Client: This target, a PucR family transcriptional regulator ligand-binding domain-containing protein from Paenibacillus, offers exposed backbone and greasy helical surfaces bordered by charges. How can a minibinder cover the grease while satisfying the polar groups?

Target: MHLTVEQALSVYPLSEGRLIAGSAGRNRVVKSVNVMDAPDITDWIKEGEMLFTTAYLLKDSPDEAGQLLARLNQCGSAGLGIKLGRFWTDVPGEWIEQADRLGFPLIELPFQFTFSDQMNGLFREEIKRSTSALQDVLDKQVRLMRFALHSDPIRKLFDDVADVVGYPMAVVGS

Starting binder: SHARARLTFNDDGTITNTITRGRYELTTIVTIDKEEDTVTMSIRLLDMETGEVGRATEVFRPPPQ

Predicted structure:
């Protein structure tokens, strides 16, 4: 069962964000959540996917920024969450107008929560509805997400994953 | 290299998390058995350059009442 955008916006910490445009799309279904800042962002978007970004790659390309919303909408994206305060101080008025015109949900994300926090909140909601084993699953998911997004150097990732699972990973070479 | 994460709520009720960073791919599949009130977490860590694979599986149950 999938949350709608409106339902996802009631889940902490996404609930601390604001739907700033495209409210006509509030009933779009959220099938996945993606965090990326790669230049080929629209090549990777799946139908029903909500994207979280700082929009870093768009800071130097205003024309591409104006086209991003239309491309995401054409791909069937569920919406776009933008974290302000790192590369943008305000969402451009043109984006708000375009999102409203398309009925494409545009969400302002609070600065104090990481994208990991946002993804883990939605994961928690899905697990919470399904099982009383919630706490242990959440603890491992939160730790794996943190290591995968933040660990340096990459070799440390094997050690961090082994620590989370409580035993050495079995390695099978080709 | 850039880190990328995708969390998918699959139609069969499983949850897939895929995290790619450099040459490594971490995949977690969470399977929920509502009748038994258990969760199975299957974890795969792939080195995409060498083909080496680390795997782990863990089953979570509620504590005894």
């Amino acid at each position: 069962m999938h949350l709608t955008v409106e339902q996802a916006l009631s889940v902490y910490p996404l609930s601390e964000g604001r739907l700033i445009a495209g409210s006509a799309g509030r009933n779009r279904v959220v099938k996945s959540v993606n965090v990326m800042d790669a230049p080929d962002i629209t090549d990777w978007i799946k139908e029903g996917e909500m994207l979280f970004t700082t929009a870093y790659l768009l800071k130097d390309s205003p024309d591409e920024a104006g086209q991003l919303l239309a491309r995401l909408n054409q791909c069937g994206s569920a919406g776009l969450g933008i974290k302000l305060g790192r590369f943008w101080t305000d969402v451009p008025g043109e984006w708000i107008e375009q999102a409203d015109r398309l009925g494409f949900p545009l969400i302002e994300l609070p600065f104090q929560f990481t994208f990991s926090d946002q993804m883990n909140g939605l994961f928690r909601e899905e697990i919470k509805r399904s099982t009383s084993a919630l706490q242990d699953v959440l603890d491992k998911q939160v730790r794996l997400m943190r290591f995968a997004l933040h660990s340096d150097p990459i070799r440390k990732l094997f050690d961090d994953v082994a620590d989370v699972v409580g035993y050495p990973m079995a390695v099978v070479g080709s | 290299s850039h880190a990328r994460a995708r969390l998918t709520f699959n139609d069969d009720g499983t949850i897939t998390n895929t995290i790619t960073r450099g040459r490594y791919e971490l995949t977690t599949i969470v399977t929920i058995d509502k009748e038994e009130d258990t969760v199975t977490m299957s974890i795969r860590l792939l080195d995409m350059e060498t083909g080496e694979v680390g795997r782990a599986t863990e089953v979570f149950r509620p504590p005894p009442q």

Consultant: That depends on the position. All the structures and binding effects here are computed, so however plausible, they remain unmeasured. Each mutant is compared with the incumbent, the best design so far.

Client: What does p.Leu7Phe/p.Phe60Leu/p.Arg61Leu do?

Consultant: Binder Leu7 touches target Met119 and Phe123, binder Phe60 covers target Asp136, Val137 and Lys140, and binder Arg61 has no steady partner. The mutant comes out behind in the prediction. Phe7 adds target Met145 and Leu60 keeps the same neighbors, so the contacts leave this unexplained.

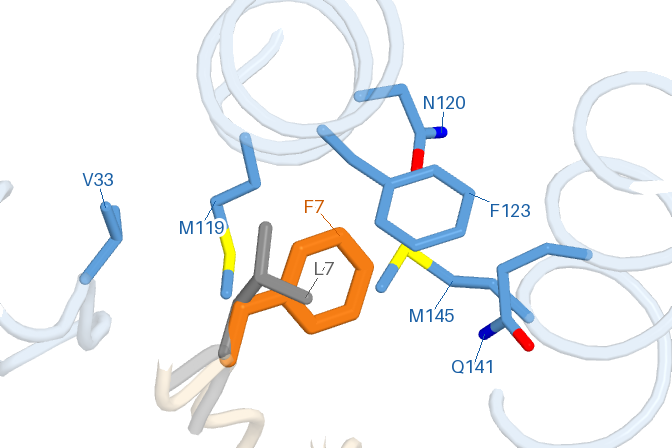
Here p.Leu7Phe appears near target Met119, Phe123 and Met145, with the old side chain gray, the new orange and the target blue. Only one of the repeated predictions is pictured each time, with dashes for its possible hydrogen bonds; the discussion ignores those that don't recur across predictions.

Client: And p.Ile15Asn/p.Arg21Tyr/p.Glu52Asp?

Consultant: Binder Ile15 lies against target Phe123, Glu126 and Ile127. Binder Arg21 meets target Ile154 and the Ser151 backbone, while binder Glu52 grazes target Val171 and Val172. The calculation disfavors this mutant. Tyr21 preserves its contacts, but Asn15 retains only Phe123, possibly sacrificing useful hydrophobic cover.

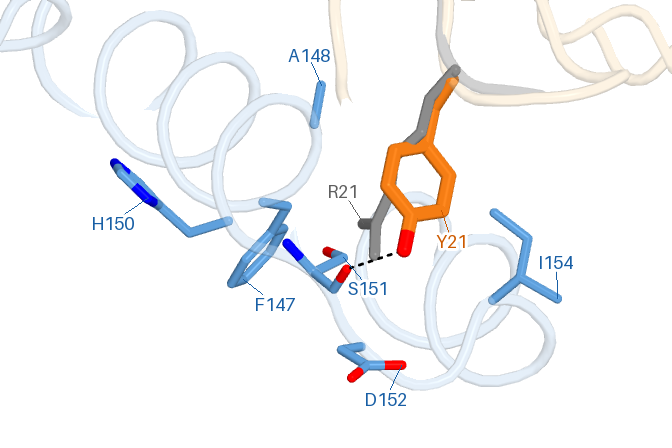
The edit p.Arg21Tyr is shown with target Ser151 and Ile154.

Client: How about p.Ala3Leu/p.Thr8Met/p.Asp37Glu?

Consultant: Binder Ala3 skims target Val35 and Leu149, binder Thr8 touches target Ser32, and binder Asp37 hydrogen-bonds to target Thr131. The prediction puts it behind. Leu3 settles against Leu149 and Met8 adds target Lys46, but Glu37 loses the bond, perhaps because its carboxylate reaches too far.

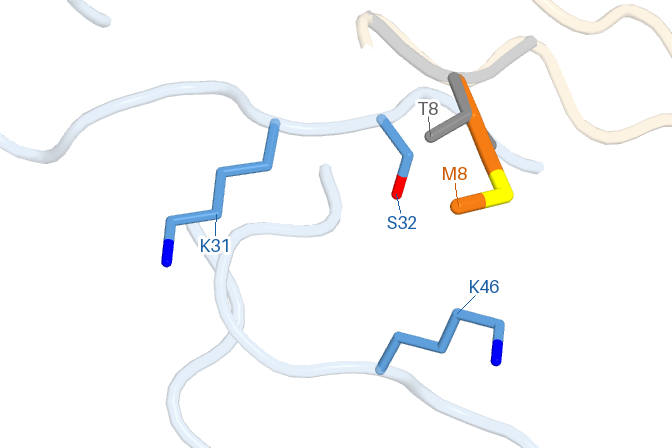
Target Lys31, Ser32 and Lys46 accompany p.Thr8Met.

Client: What about p.Leu7Met/p.Asn17Thr/p.Tyr24Trp?

Consultant: Binder Leu7 rests on target Met119 and Phe123, binder Asn17 brushes target Gln141 and Met145, and binder Tyr24 meets target Ile154 and Phe158. It comes out about level in the prediction, so the starting design stays. Met7 keeps its partners, Thr17 hydrogen-bonds to Gln141, and Trp24 trades Ile154 for target Leu157, without evident net gain.

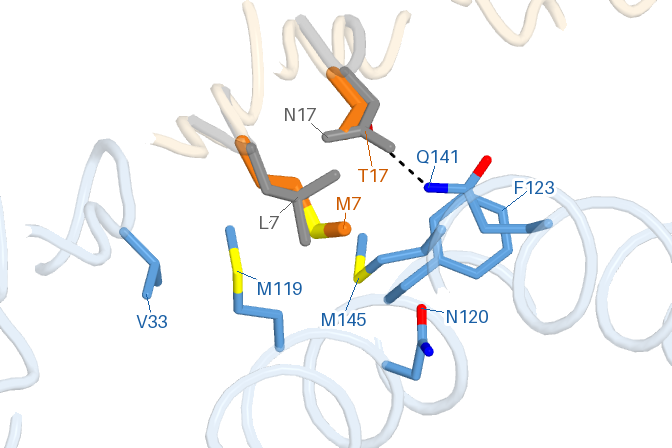
The edits p.Leu7Met/p.Asn17Thr appear with target Met119, Phe123 and Gln141.

Client: And p.Leu7Met/p.Val30Asn?

Consultant: Binder Leu7 and Val30 both contact target Phe123. This mutant is favored by the calculation and becomes the incumbent. Both replacements keep their partners, while binder Asn17 and Arg21 now lean on target Gln141 and Leu149, respectively. A subtle reseating may help, though neither edit can claim the credit alone.

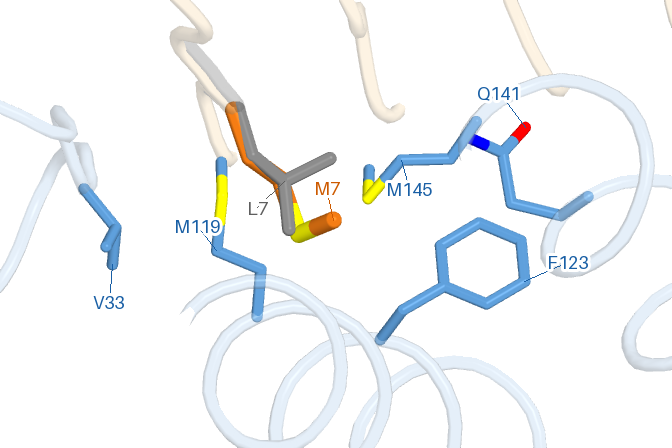
Target Val33, Met119 and Phe123 surround p.Leu7Met.

Client: What follows from p.Phe9Met/p.Ile43Phe?

Consultant: Binder Phe9 nestles against target Leu122 and Glu126, its backbone bonding to target His2 and Lys31. Binder Ile43 touches target Leu144 and Val165. The mutant comes out behind in the prediction. Phe43 keeps its partners, but Met9 loses Leu122 and His2, suggesting that the ring helps position this strand.

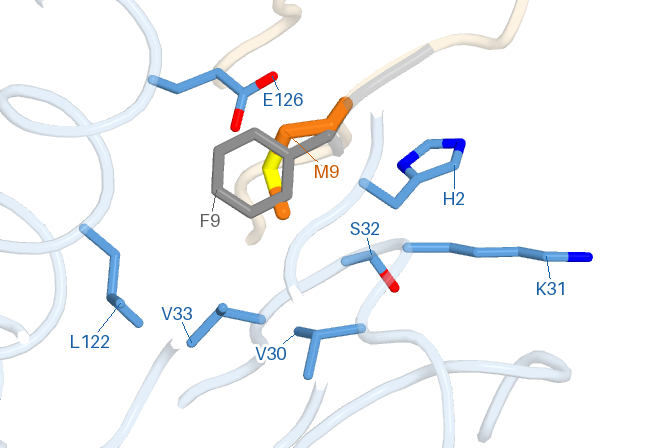
The edit p.Phe9Met is drawn with target His2, Lys31, Leu122 and Glu126.

Client: And p.Ala5Met/p.Glu58Thr?

Consultant: Binder Ala5 touches target Met119 and pairs with the target Val35 backbone, while binder Glu58 forms a salt bridge with target Lys140. The calculation finds little difference, and the incumbent stays. Met5 reaches further, including to target Phe115, Met145 and Leu149, but Thr58 gives up the bridge. The effects may cancel.

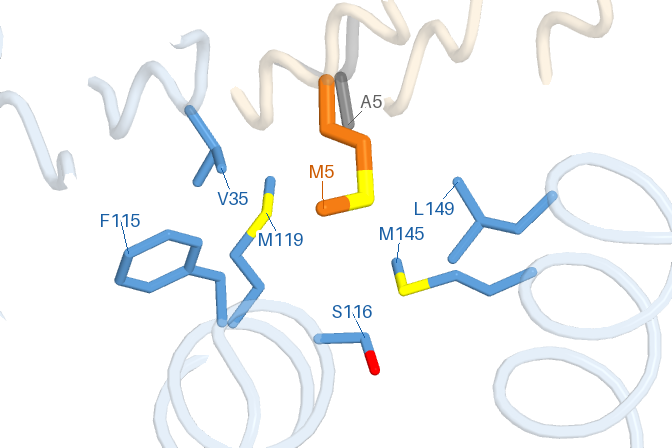
Target Phe115, Met119, Met145 and Leu149 frame p.Ala5Met.

Client: How does p.Asn17Thr/p.Tyr24Trp/p.Ile32Pro fare?

Consultant: Binder Asn17 touches target Gln141, binder Tyr24 spans target Ile154, Leu157 and Phe158, and binder Ile32 meets target Ile127 and Ser130. It comes out ahead in the prediction, and all three edits carry forward. Thr17 bonds to Gln141, Trp24 keeps only Ile154, and Pro32 keeps Ser130 while binder Val39 takes up Ile127. The first two edits were in a level mutant earlier, so proline may contribute, though the comparison is indirect.

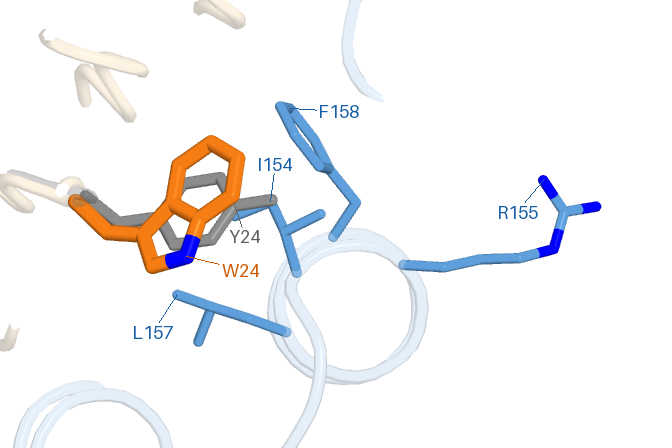
The edit p.Tyr24Trp appears beside target Ile154, Leu157 and Phe158.

Client: And p.Phe9His/p.Arg21Glu/p.Arg61Tyr?

Consultant: Binder Phe9 sits against target Leu122 and Glu126, and binder Arg61 grazes target Ala133. Binder Arg21 bonds to the backbone of target Ala148, Leu149 and Ser151. This is strongly disfavored by the calculation, with no dependable binding arrangement. Histidine may be too polar beside Leu122, and glutamate cannot donate hydrogen bonds to backbone carbonyls.

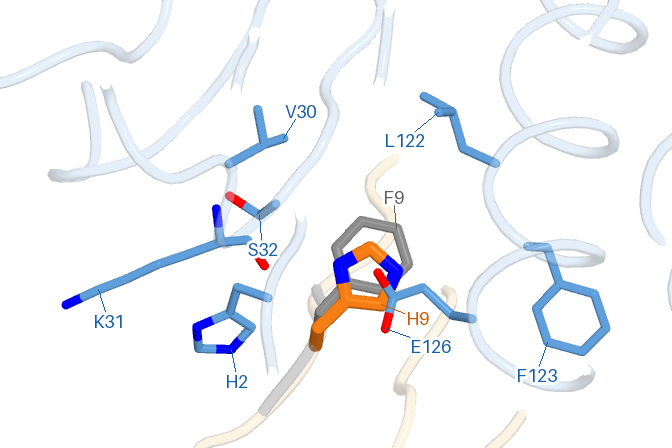
Target His2, Leu122 and Glu126 are shown around p.Phe9His.

Client: What of p.Ile15Lys/p.Leu45Tyr/p.Val53Ile?

Consultant: Binder Ile15 covers target Phe123, Glu126 and Ile127, binder Leu45 touches target Leu157 and Phe158, and binder Val53 pairs with the target Val172 backbone. The prediction places it behind. Lys15 gains a salt bridge to Glu126 and Tyr45 shifts toward target Val161 and Met169, while Ile53 loses the pairing. Bringing charge onto a greasy patch may cost more than the bridge repays.

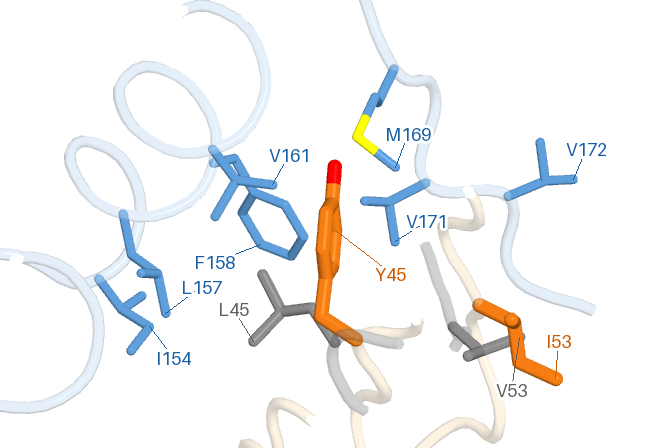
The edits p.Leu45Tyr/p.Val53Ile appear with target Phe158, Val161, Met169 and Val172.

Client: And p.Ala5His/p.Ile19Ser/p.Pro62Trp?

Consultant: Binder Ala5 contacts target Met119, binder Ile19 covers target Met145, Ala148 and Leu149, and binder Pro62 touches target Ala133. The mutant comes out far behind in the prediction. His5 reaches Met145 and Leu149, and Trp62 adds target Ser132, but Ser19 scarcely meets the helix. Replacing hydrocarbon with polar groups around Met145 is a plausible cause.

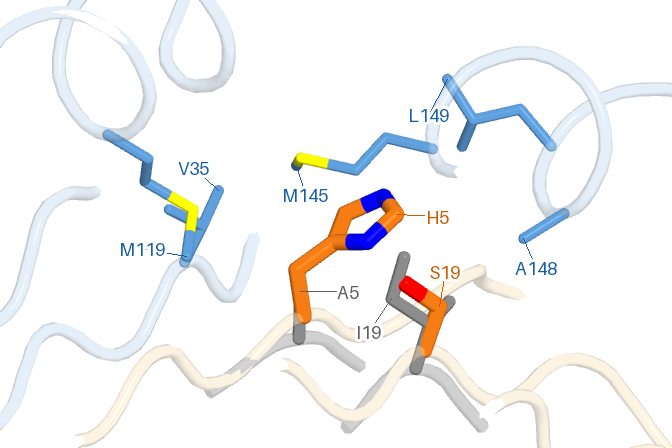
Target Met119, Met145, Ala148 and Leu149 accompany p.Ala5His/p.Ile19Ser.

Client: How about p.His2Ser/p.Ile15Val/p.Ala56Trp?

Consultant: Binder His2 touches target Ala38, binder Ile15 covers target Phe123, Glu126 and Ile127, and binder Ala56 meets target Val165, Tyr167 and Met169. The calculation rates it about even, so nothing carries forward. Ser2 loses Ala38, Val15 loses Ile127, and Trp56 swaps Met169 for target Val161. Backbone pairing with target Ala170 and Val172 also disappears, suggesting it is dispensable.

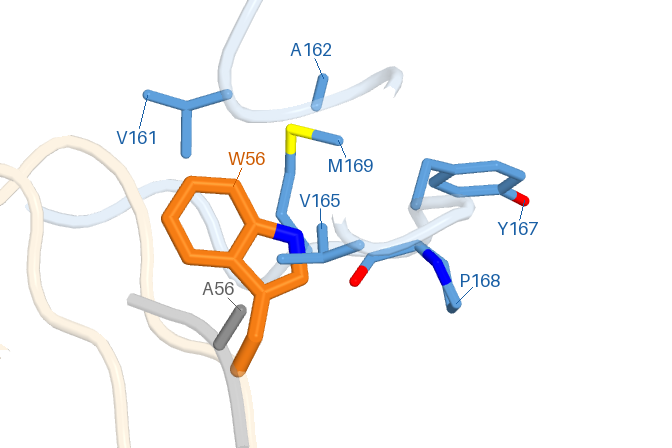
The edit p.Ala56Trp is drawn with target Val161, Val165 and Tyr167.

Client: And p.Leu26Ile/p.Asn30Pro/p.Glu58Asp?

Consultant: Binder Leu26 rests on target Leu144 and Ala148. Binder Asn30 now bonds to target Gln141 beside Phe123, and binder Glu58 bridges to target Lys140. The calculation heavily disfavors this one. Ile26 shifts to target Leu157, Pro30 shifts to target Val137, and Asp58 loses the bridge. Proline, lacking a backbone amide hydrogen, may distort the strand. The bridge alone seems insufficient explanation, since the Thr58 mutant stays level without it.

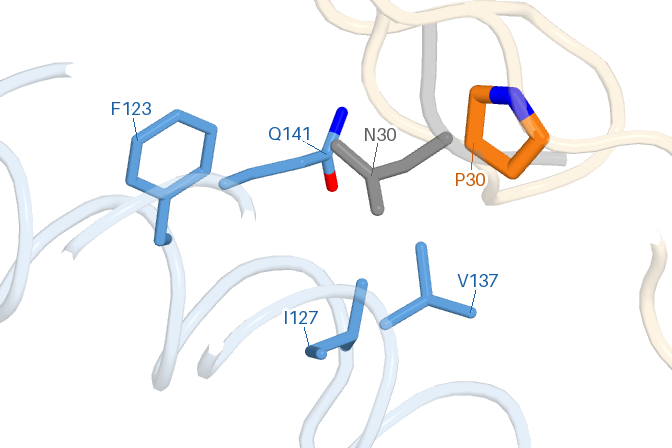
Target Phe123, Val137 and Gln141 surround p.Asn30Pro.

Client: What happens with p.Asn10Asp/p.Ile43Arg/p.Arg55Glu?

Consultant: Binder Asn10 has no steady partner, binder Ile43 touches target Leu144, and binder Arg55 pairs with the target Ala170 backbone. The mutant comes out ahead in the prediction and takes over as incumbent. Asp10 and Glu55 make only glancing contact. Arg43 keeps Leu144 and bonds to the target Val164 backbone, which may outweigh repulsion from nearby target Lys140, although its contribution is not isolated.

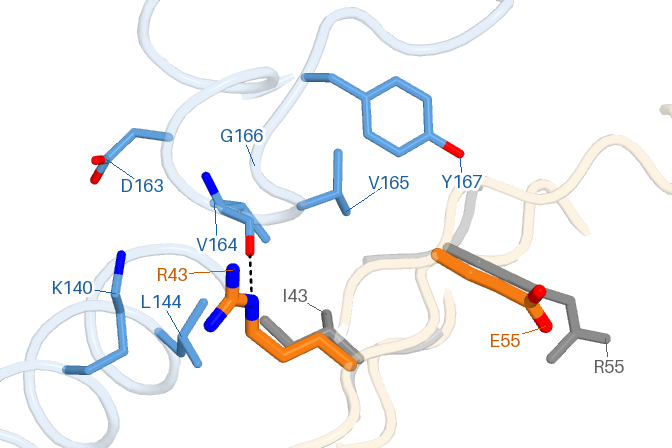
The edits p.Ile43Arg/p.Arg55Glu appear with target Lys140, Leu144, Val164 and Val165.

Client: And p.Phe9Val/p.Arg21Ala?

Consultant: Binder Phe9 contacts target Ser32, Leu122 and Glu126, while binder Arg21 lies along target Leu149 and bonds to the Ser151 backbone. It falls far behind in the prediction, and no reliable placement emerges. Shrinking both side chains probably removes anchoring at separate parts of the site.

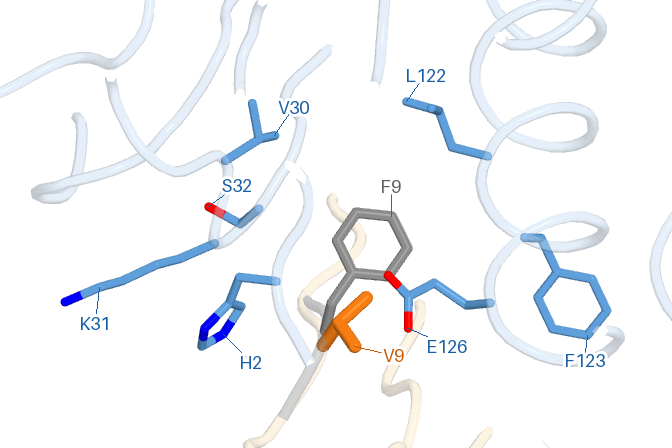
The edit p.Phe9Val, superimposed on the incumbent's pose, is shown with target Ser32, Leu122 and Glu126.

Client: What about p.Met7Leu/p.Glu55Arg?

Consultant: Binder Met7 lies on target Met119 and Phe123, and binder Glu55 skims target Val165. Restoring the original residues is disfavored by the calculation. Their contacts are unchanged, but binder Leu26 loses target Ala148 and binder Thr28 loses its bond to target Gln141. Methionine's flexibility or the charge at binder position 55 could matter, but the cause is unclear.

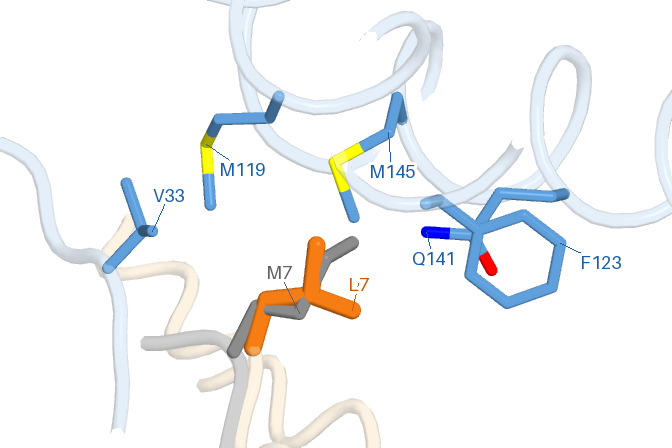
Target Met119, Phe123 and Gln141 are drawn around p.Met7Leu.

Client: And p.Trp24Tyr/p.Pro32Ile/p.Phe60Tyr?

Consultant: Binder Trp24 grazes target Ile154, binder Pro32 touches target Ser130, and binder Phe60 covers target Asp136, Val137 and Lys140. It comes out behind in the prediction. Tyr24 meets Ile154, Ile32 regains target Ile127, and Tyr60 bonds to Lys140. However, binder Asn30 and Arg43 lose their bonds to target Gln141 and Val164, so local gains may unsettle the wider fit.

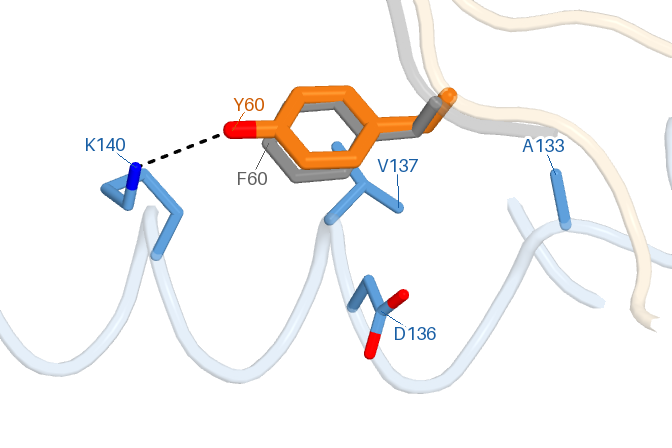
The edit p.Phe60Tyr appears with target Asp136, Val137 and Lys140.

Client: Which design is best overall?

Consultant: The incumbent that acquired p.Asn10Asp/p.Ile43Arg/p.Arg55Glu, which comes out far ahead of the start in the prediction, with a confidently modeled interface.

Its sequence: SHARARMTFDDDGTITTTITRGRWELTTINTPDKEEDTVTMSRRLLDMETGEVGEATEVFRPPPQ

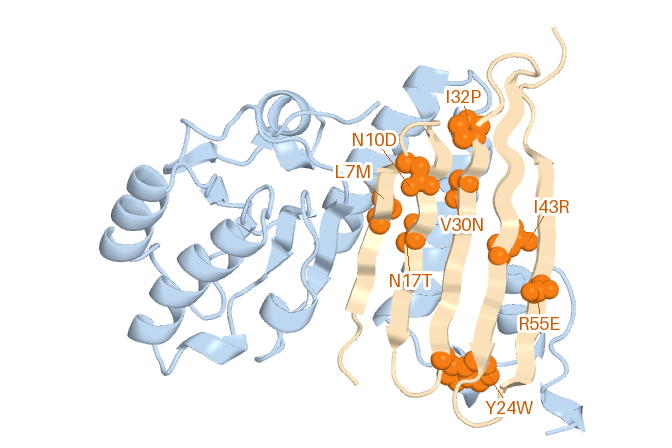
The whole final complex shows the target in pale blue, the binder in pale orange and side chains differing from the start as orange spheres.

Client: So what does this target want?

Consultant: The predictions favor a binder strand whose Ala5, Met7 and Phe9 pair with the backbone of target Val35, Val33 and Lys31. They favor hydrophobic cover, with binder Met7 on target Met119 and Phe123, binder Phe9 on target Leu122, binder Ile15 on target Phe123, and binder Ile19 and Leu26 along the target's Leu144 to Leu149 stretch. Binder Pro32 and Phe60 fit beside target Ser130 and Val137, respectively.

The favored polar contacts link binder Thr17, Thr28 and Asn30 to target Gln141, binder Asp37 to target Thr131, and binder Glu58 to target Lys140. Binder Arg21 and Arg43 combine long, greasy stems with bonds to target backbone.

Since edits come in groups, individual blame is uncertain. Still, the predictions argue against replacing binder Phe9 or Arg21, putting polar side chains at binder positions 15 and 19, or placing proline at 30. They also give no reason to prize added contacts that disturb existing ones.